The starting design is a nanobody that sits against helices and nearby loops of an HNH domain-containing protein from Blautia, using its CDR2, CDR3 and framework.

Target sequence: MKKRVKKQKSILQDQSCKQCYLCMLMEGDYREKLVEDHHIYFGKPNRQKSEINGFKVNLCPRHHRDGKEAVHNNRENDLILKKLCQQEYEKTHTREDFVRIIGKSYIGGGFKKP

Starting nanobody: EVQLLESGGGEVQPGGSLRLSCAASGFTIDNAVMSWYRQAPGKQREWVSIIIPDDLASYAESVKGRFTISRDNAKNTLYLQMSSLRAEDTAVYYCARVDVPRDSRGRYIIRFYWGQGTLVTVKP

Residues are numbered sequentially along each chain, not by an antibody scheme. The binder's framework residues Y37 and W47, with I50 of CDR2, cover the target's L25 to G28. Its I52, D54 and L56 gather around the target helix bearing I80, K83 and L84. In CDR3, Y108 lies on the target's L12 and Q13, I110 and F112 rest on the stretch from M24 to Y30, and R102 pairs with the target's E88. All structures and outcomes here come from computation, and none from experiment. Each design is made from the best one so far, called the working design.

S58, in CDR2, hydrogen-bonds to the target's N77. Is the S58W design predicted to hold onto the target as well as the start does?

No, it is expected to hold on far less well. It has no reliable modelled placement, so its contacts are unknown. A large, rigid indole probably cannot fit where serine sat.

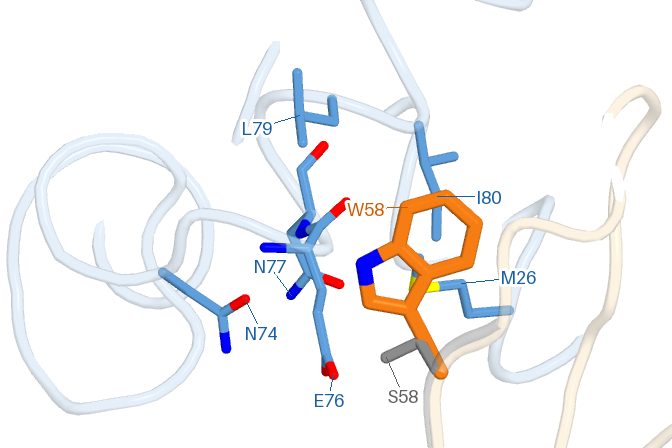
S58W laid onto the earlier pose, with the old side chain gray, the new one orange and target residues, including E76, N77 and I80, blue. In every panel, a dashed line is a polar contact in that particular model; the text counts only contacts that most of the models share.

D54, in CDR2, forms a salt bridge with the target's K83 and a hydrogen bond to the backbone of its G108. Should D54L be considered a downgrade from the working design?

Yes, a predicted downgrade. Leucine only grazes the target's R95, and the binder shifts. Its V33 gains the target's L84, for example, while its Y37 and W47 come off the target's E27. The cost may lie in this wider rearrangement.

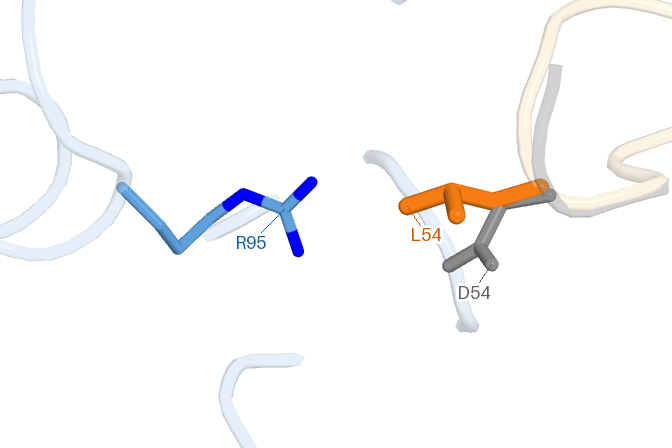
D54L near the target's R95, with the old binder laid onto the new pose.

Asparagine has nearly the shape of the aspartate that meets the target's K83 and G108, but no charge. Is binding predicted to be better with D54N?

No, worse. N54 finds no lasting partner and the binder shifts again, losing framework packing on the target's E27 while its W47 moves onto the target's I80. The altered seating may matter more than the missing charge itself.

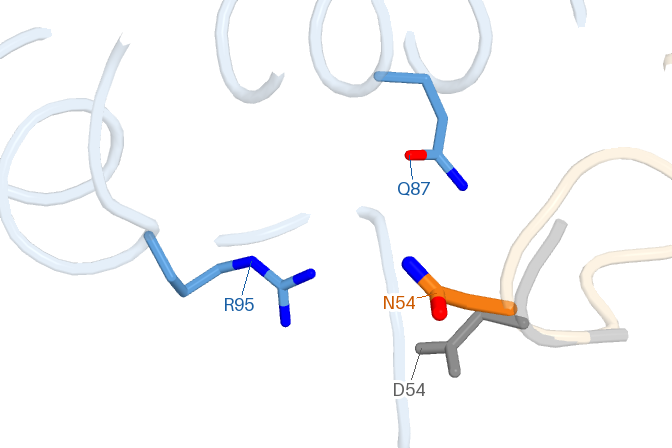
D54N with the target's Q87 and R95, the old binder laid onto the new pose.

D54Y puts an aromatic ring in place of the same links to the target's K83 and G108. How is the binding outcome best described?

Predicted binding is essentially unchanged, and D54 stays. Tyrosine lies against the target's I107, and the binder's V98 reaches the target's L25, though R102 loses its salt bridge to the target's E88. New nonpolar contact plausibly offsets the losses.

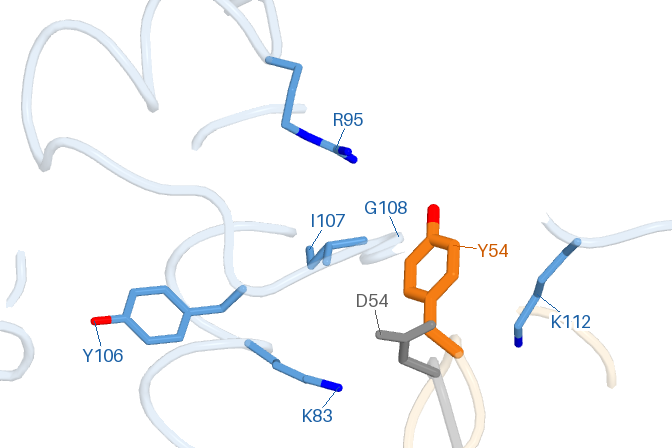
D54Y among the target's K83, Y106, I107 and G108.

R107, in CDR3, only brushes the target's D14. Could R107H cost the binder some of its grip?

No, the modelled grip stays about as before, and R107 remains. Histidine rests against the target's D14 and hydrogen-bonds to it, but the salt bridge from the binder's R102 to the target's E88 disappears. One polar link seems to be traded for another.

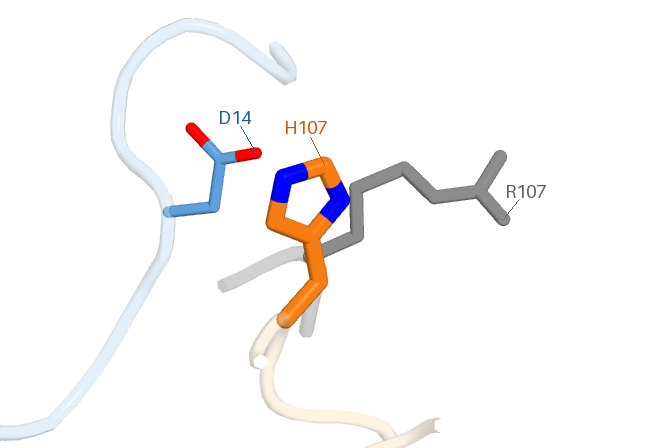
R107H beside the target's D14.

I52, in CDR2, nestles against I80, K83 and L84 on a target helix. Does the I52Y design still hold onto the target as well as before?

No, its predicted hold is far weaker, and no trustworthy pose emerges. A compact aliphatic side chain suits this largely nonpolar helix face, and the longer tyrosine, with its polar tip, probably crowds it.

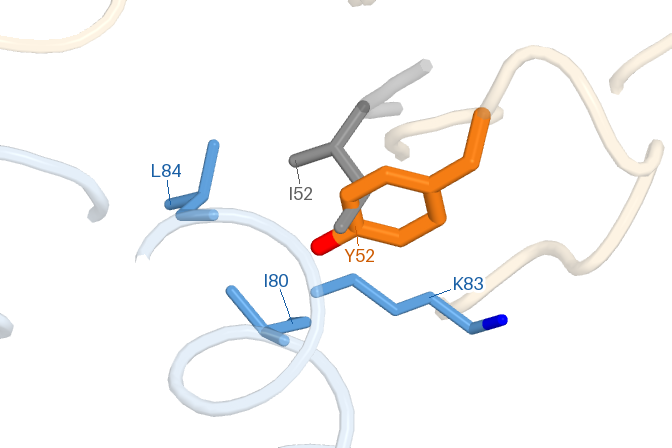
I52Y with the target's I80, K83 and L84.

D54G removes altogether the binder side chain that reaches the target's K83 and G108. Does this design count as a downgrade?

No, it is computed to be a lateral move, and it is not carried forward. Glycine makes no stable contact, but the backbone of neighboring P53 gains a hydrogen bond to the target's Q87. The salt bridge thus appears dispensable. The harmful mutations here, leucine and asparagine, are those that shift the pose, though the contacts do not explain why they do.

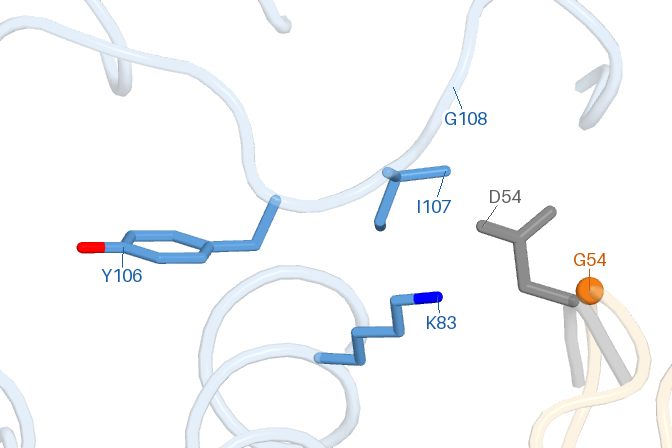
D54G near the target's K83, I107 and G108.

Y108, in CDR3, lies on L12 and Q13 in a target loop. Does the binder bind better with Y108P?

Yes, far better by prediction, and this becomes the working design. Proline keeps those contacts and adds the target's I11, although the binder's F112 loses its packing on the target's Y30. Proline restricts its own backbone, so it may hold CDR3 in a shape that matches the target loop while its small ring fits closely against it.

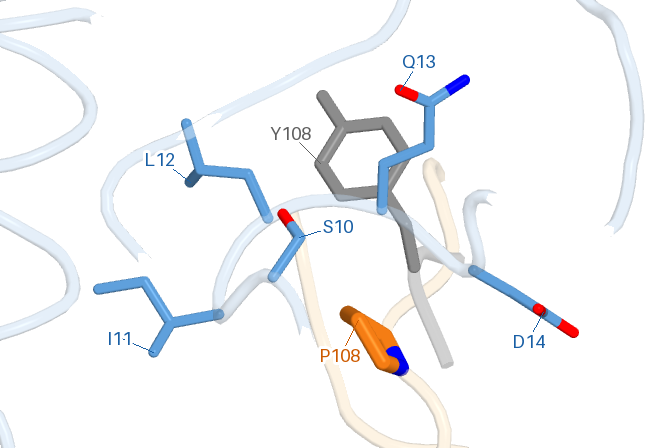
Y108P along the target's S10 to D14, with the old binder laid onto the new pose.

V100, also in CDR3, hydrogen-bonds through its backbone to the target's K91. What does V100L do to binding?

Predicted binding improves, and the mutation joins the working design. Leucine keeps the backbone bond and reaches the target's L84, while the binder's D54 picks up the target's F111. The longer side chain may help by covering nonpolar surface that valine falls short of.

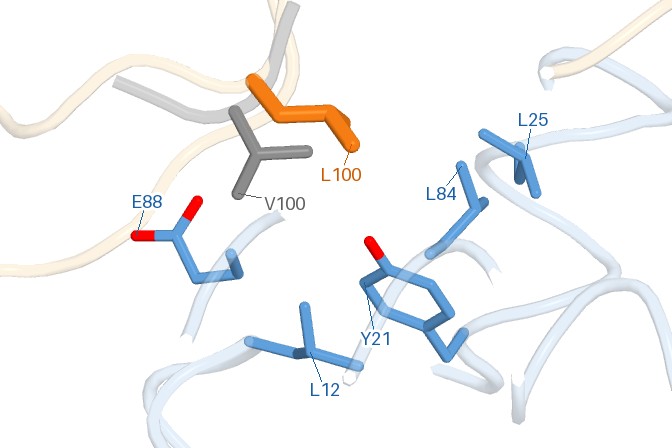
V100L among the target's Y21, L25, L84 and E88.

I50, in CDR2, rests on the target's L25 and M26. Could moving its branch point, through I50L, loosen the grip?

No, the computed grip is much the same, and I50 stays. Leucine retains only the target's L25. Elsewhere the binder's D54 gains packing on the target's K83, and its E61 loses a salt bridge to the target's K68. This hydrophobic patch seems to accept either isomer.

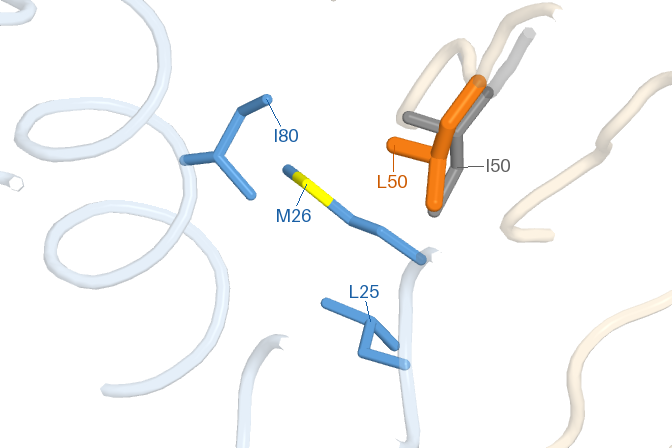
I50L beside the target's L25, M26 and I80.

The binder's P108 spans the target's I11, L12 and Q13. With P108V, which is also small and nonpolar, does the design hold on as well?

No, it is predicted to hold on less well, so proline is kept. Valine touches only the target's L12, and the binder's E61 and L100 lose their links to the target's K68 and K91, respectively. This suggests that proline's ring and backbone constraint matter beyond its small size.

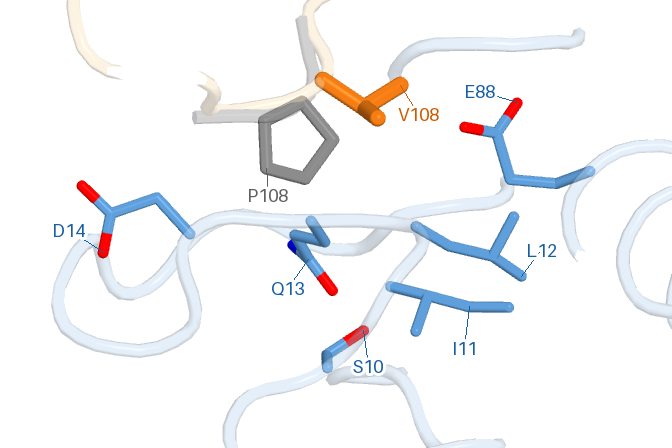
P108V with the target's I11, L12 and Q13.

L56, in CDR2, leans on the target's L79, I80 and K83. Is L56F a step down from the working design?

No, the prediction is a step sideways, and L56 remains. Phenylalanine keeps these partners and adds the target's E76, which also pairs with the binder's K64. However, the binder's W47 and I50 lose packing on the target's E27 and M26, respectively. Gains on one helix apparently cancel losses on the other.

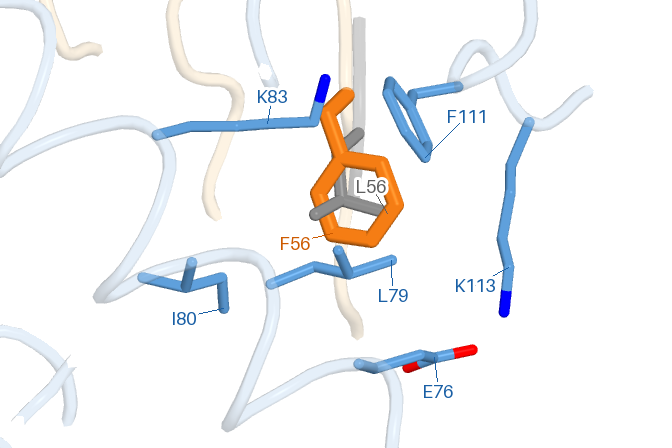
L56F against the target's E76, L79, I80 and K83.

P53, in CDR2, makes only glancing contact with the target's K83, L84 and Q87. Is the target bound better with P53I?

Yes, modelled binding is better, and the working design takes the mutation. Isoleucine settles against the target's K83, Q87 and I107, probably filling space that proline leaves open. That seems to outweigh the packing lost between the binder's D54 and the target's F111, and between its L100 and the target's L84.

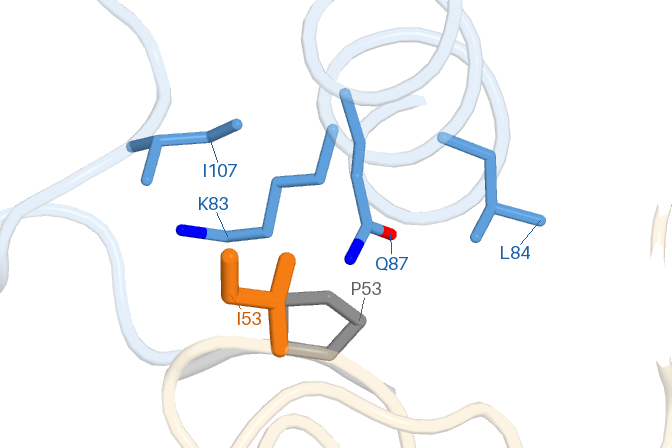
P53I among the target's K83, L84, Q87 and I107.

In the working design, F112 of CDR3 lies against the target's Y30. How does binding fare with F112W?

Expected binding is about unchanged, so F112 stays. Tryptophan hydrogen-bonds to the target's Y30 and packs against its L25. There appears to be room for a larger aromatic group, but little to gain from it.

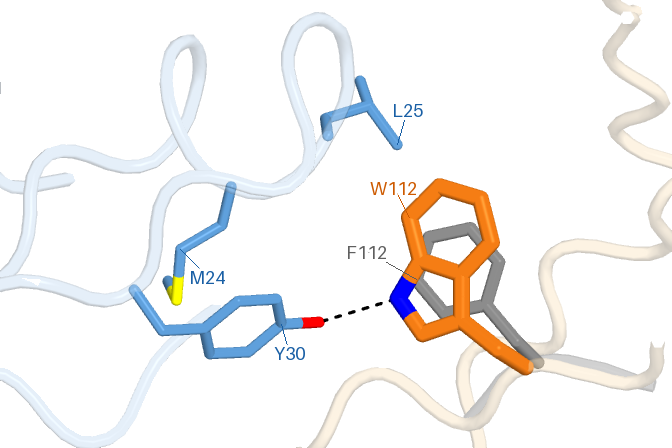
F112W near the target's M24, L25 and Y30.

The binder's S58 now only skims the target's M26, E76, N77 and I80. Might S58M weaken the grip?

No, the predicted grip holds steady, and serine is retained. Methionine lies along the target's E76 and I80, while the binder's W47 loses its hydrogen bond to the target's M26 backbone. A flexible chain can probably adapt where tryptophan cannot, although the two are tested in different working designs.

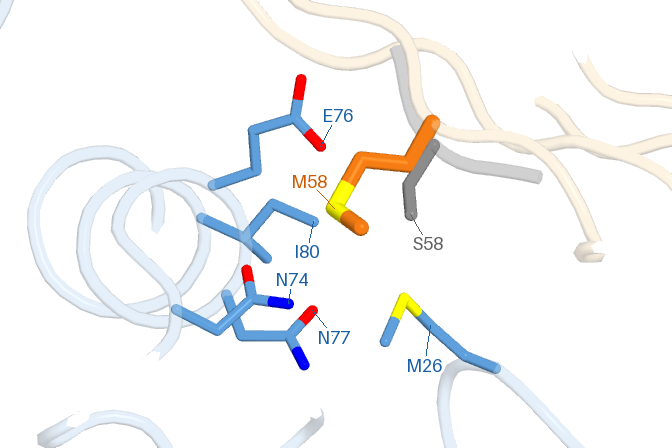
S58M with the target's M26, E76, N77 and I80.

L100 in CDR3 now holds the target through its backbone bond to K91. Should the polar replacement L100Q be called a downgrade?

No, it is essentially a lateral move in the predictions, and leucine stays. Glutamine preserves the backbone bond and adds a hydrogen bond to the target's Y21. Since both residues extend farther than valine, reach or the absence of branching next to the backbone may count for more than hydrophobicity.

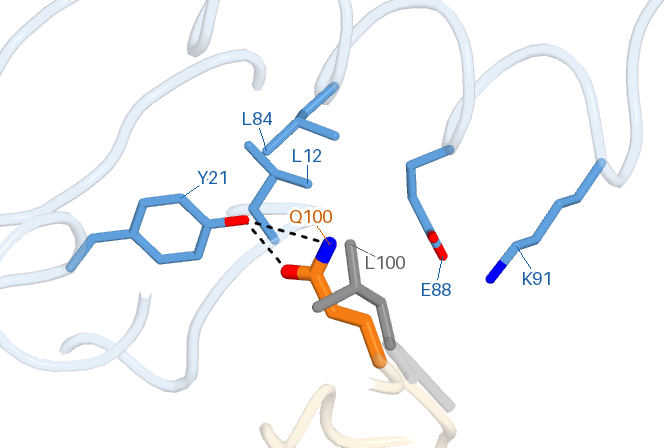
L100Q among the target's Y21, L84, E88 and K91.

D55, in CDR2, has no consistent partner on the target. Does removing its charge with D55Q make binding better?

No, computed binding is about the same, and the mutation is left out. Glutamine also stays clear of the target, which probably explains why the exchange matters so little.

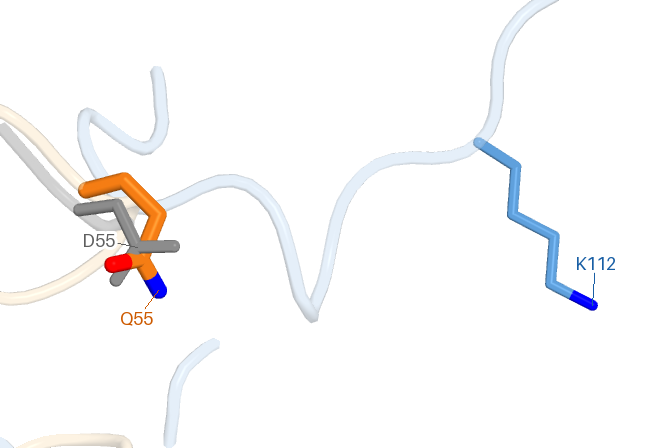
D55Q with the target's K112.

The best design of the series carries P53I, V100L and Y108P. It ranks far above the start in predicted binding, and its interface is modelled with confidence.

Final nanobody: EVQLLESGGGEVQPGGSLRLSCAASGFTIDNAVMSWYRQAPGKQREWVSIIIIDDLASYAESVKGRFTISRDNAKNTLYLQMSSLRAEDTAVYYCARVDLPRDSRGRPIIRFYWGQGTLVTVKP

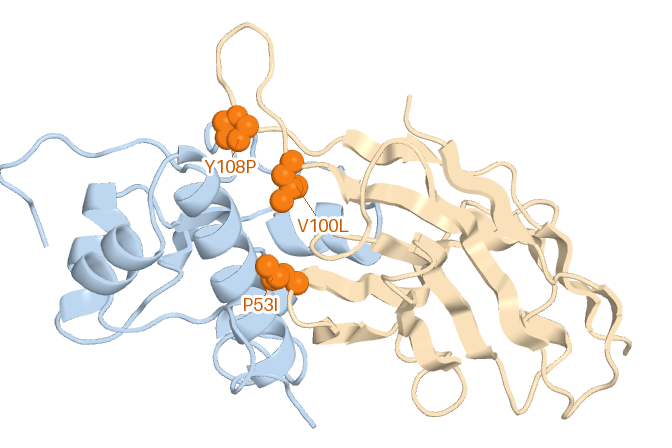
The final complex, with the target pale blue, the binder pale orange and the side chains changed by P53I, V100L and Y108P as orange spheres.

Against this target, the predictions favor closely fitting nonpolar side chains in CDR2. The binder's I52, I53 and L56 cover the target helix from L79 to Q87, with isoleucine preferred to proline at 53 and phenylalanine tolerated at 56. The binder's Y37, W47, I50, I110 and F112 cover the target from Y21 to Y30. Of these, 50 also accepts leucine and 112 tryptophan, while the others are untested.

In CDR3, the predictions most strongly favor proline at 108, facing the target's I11 to Q13. They also favor leucine or glutamine at binder position 100, whose backbone bonds to the target's K91. Salt bridges join the binder's D54, R102 and R107 to the target's K83, E88 and D14 in the final model, but extra side-chain hydrogen bonds from binder positions 100, 107 and 112 bring no clear predicted gain. The binder changes to avoid are tyrosine at 52 and tryptophan at 58 above all, then giving up proline at 108, and leucine or asparagine at 54, which shift the binder on the target.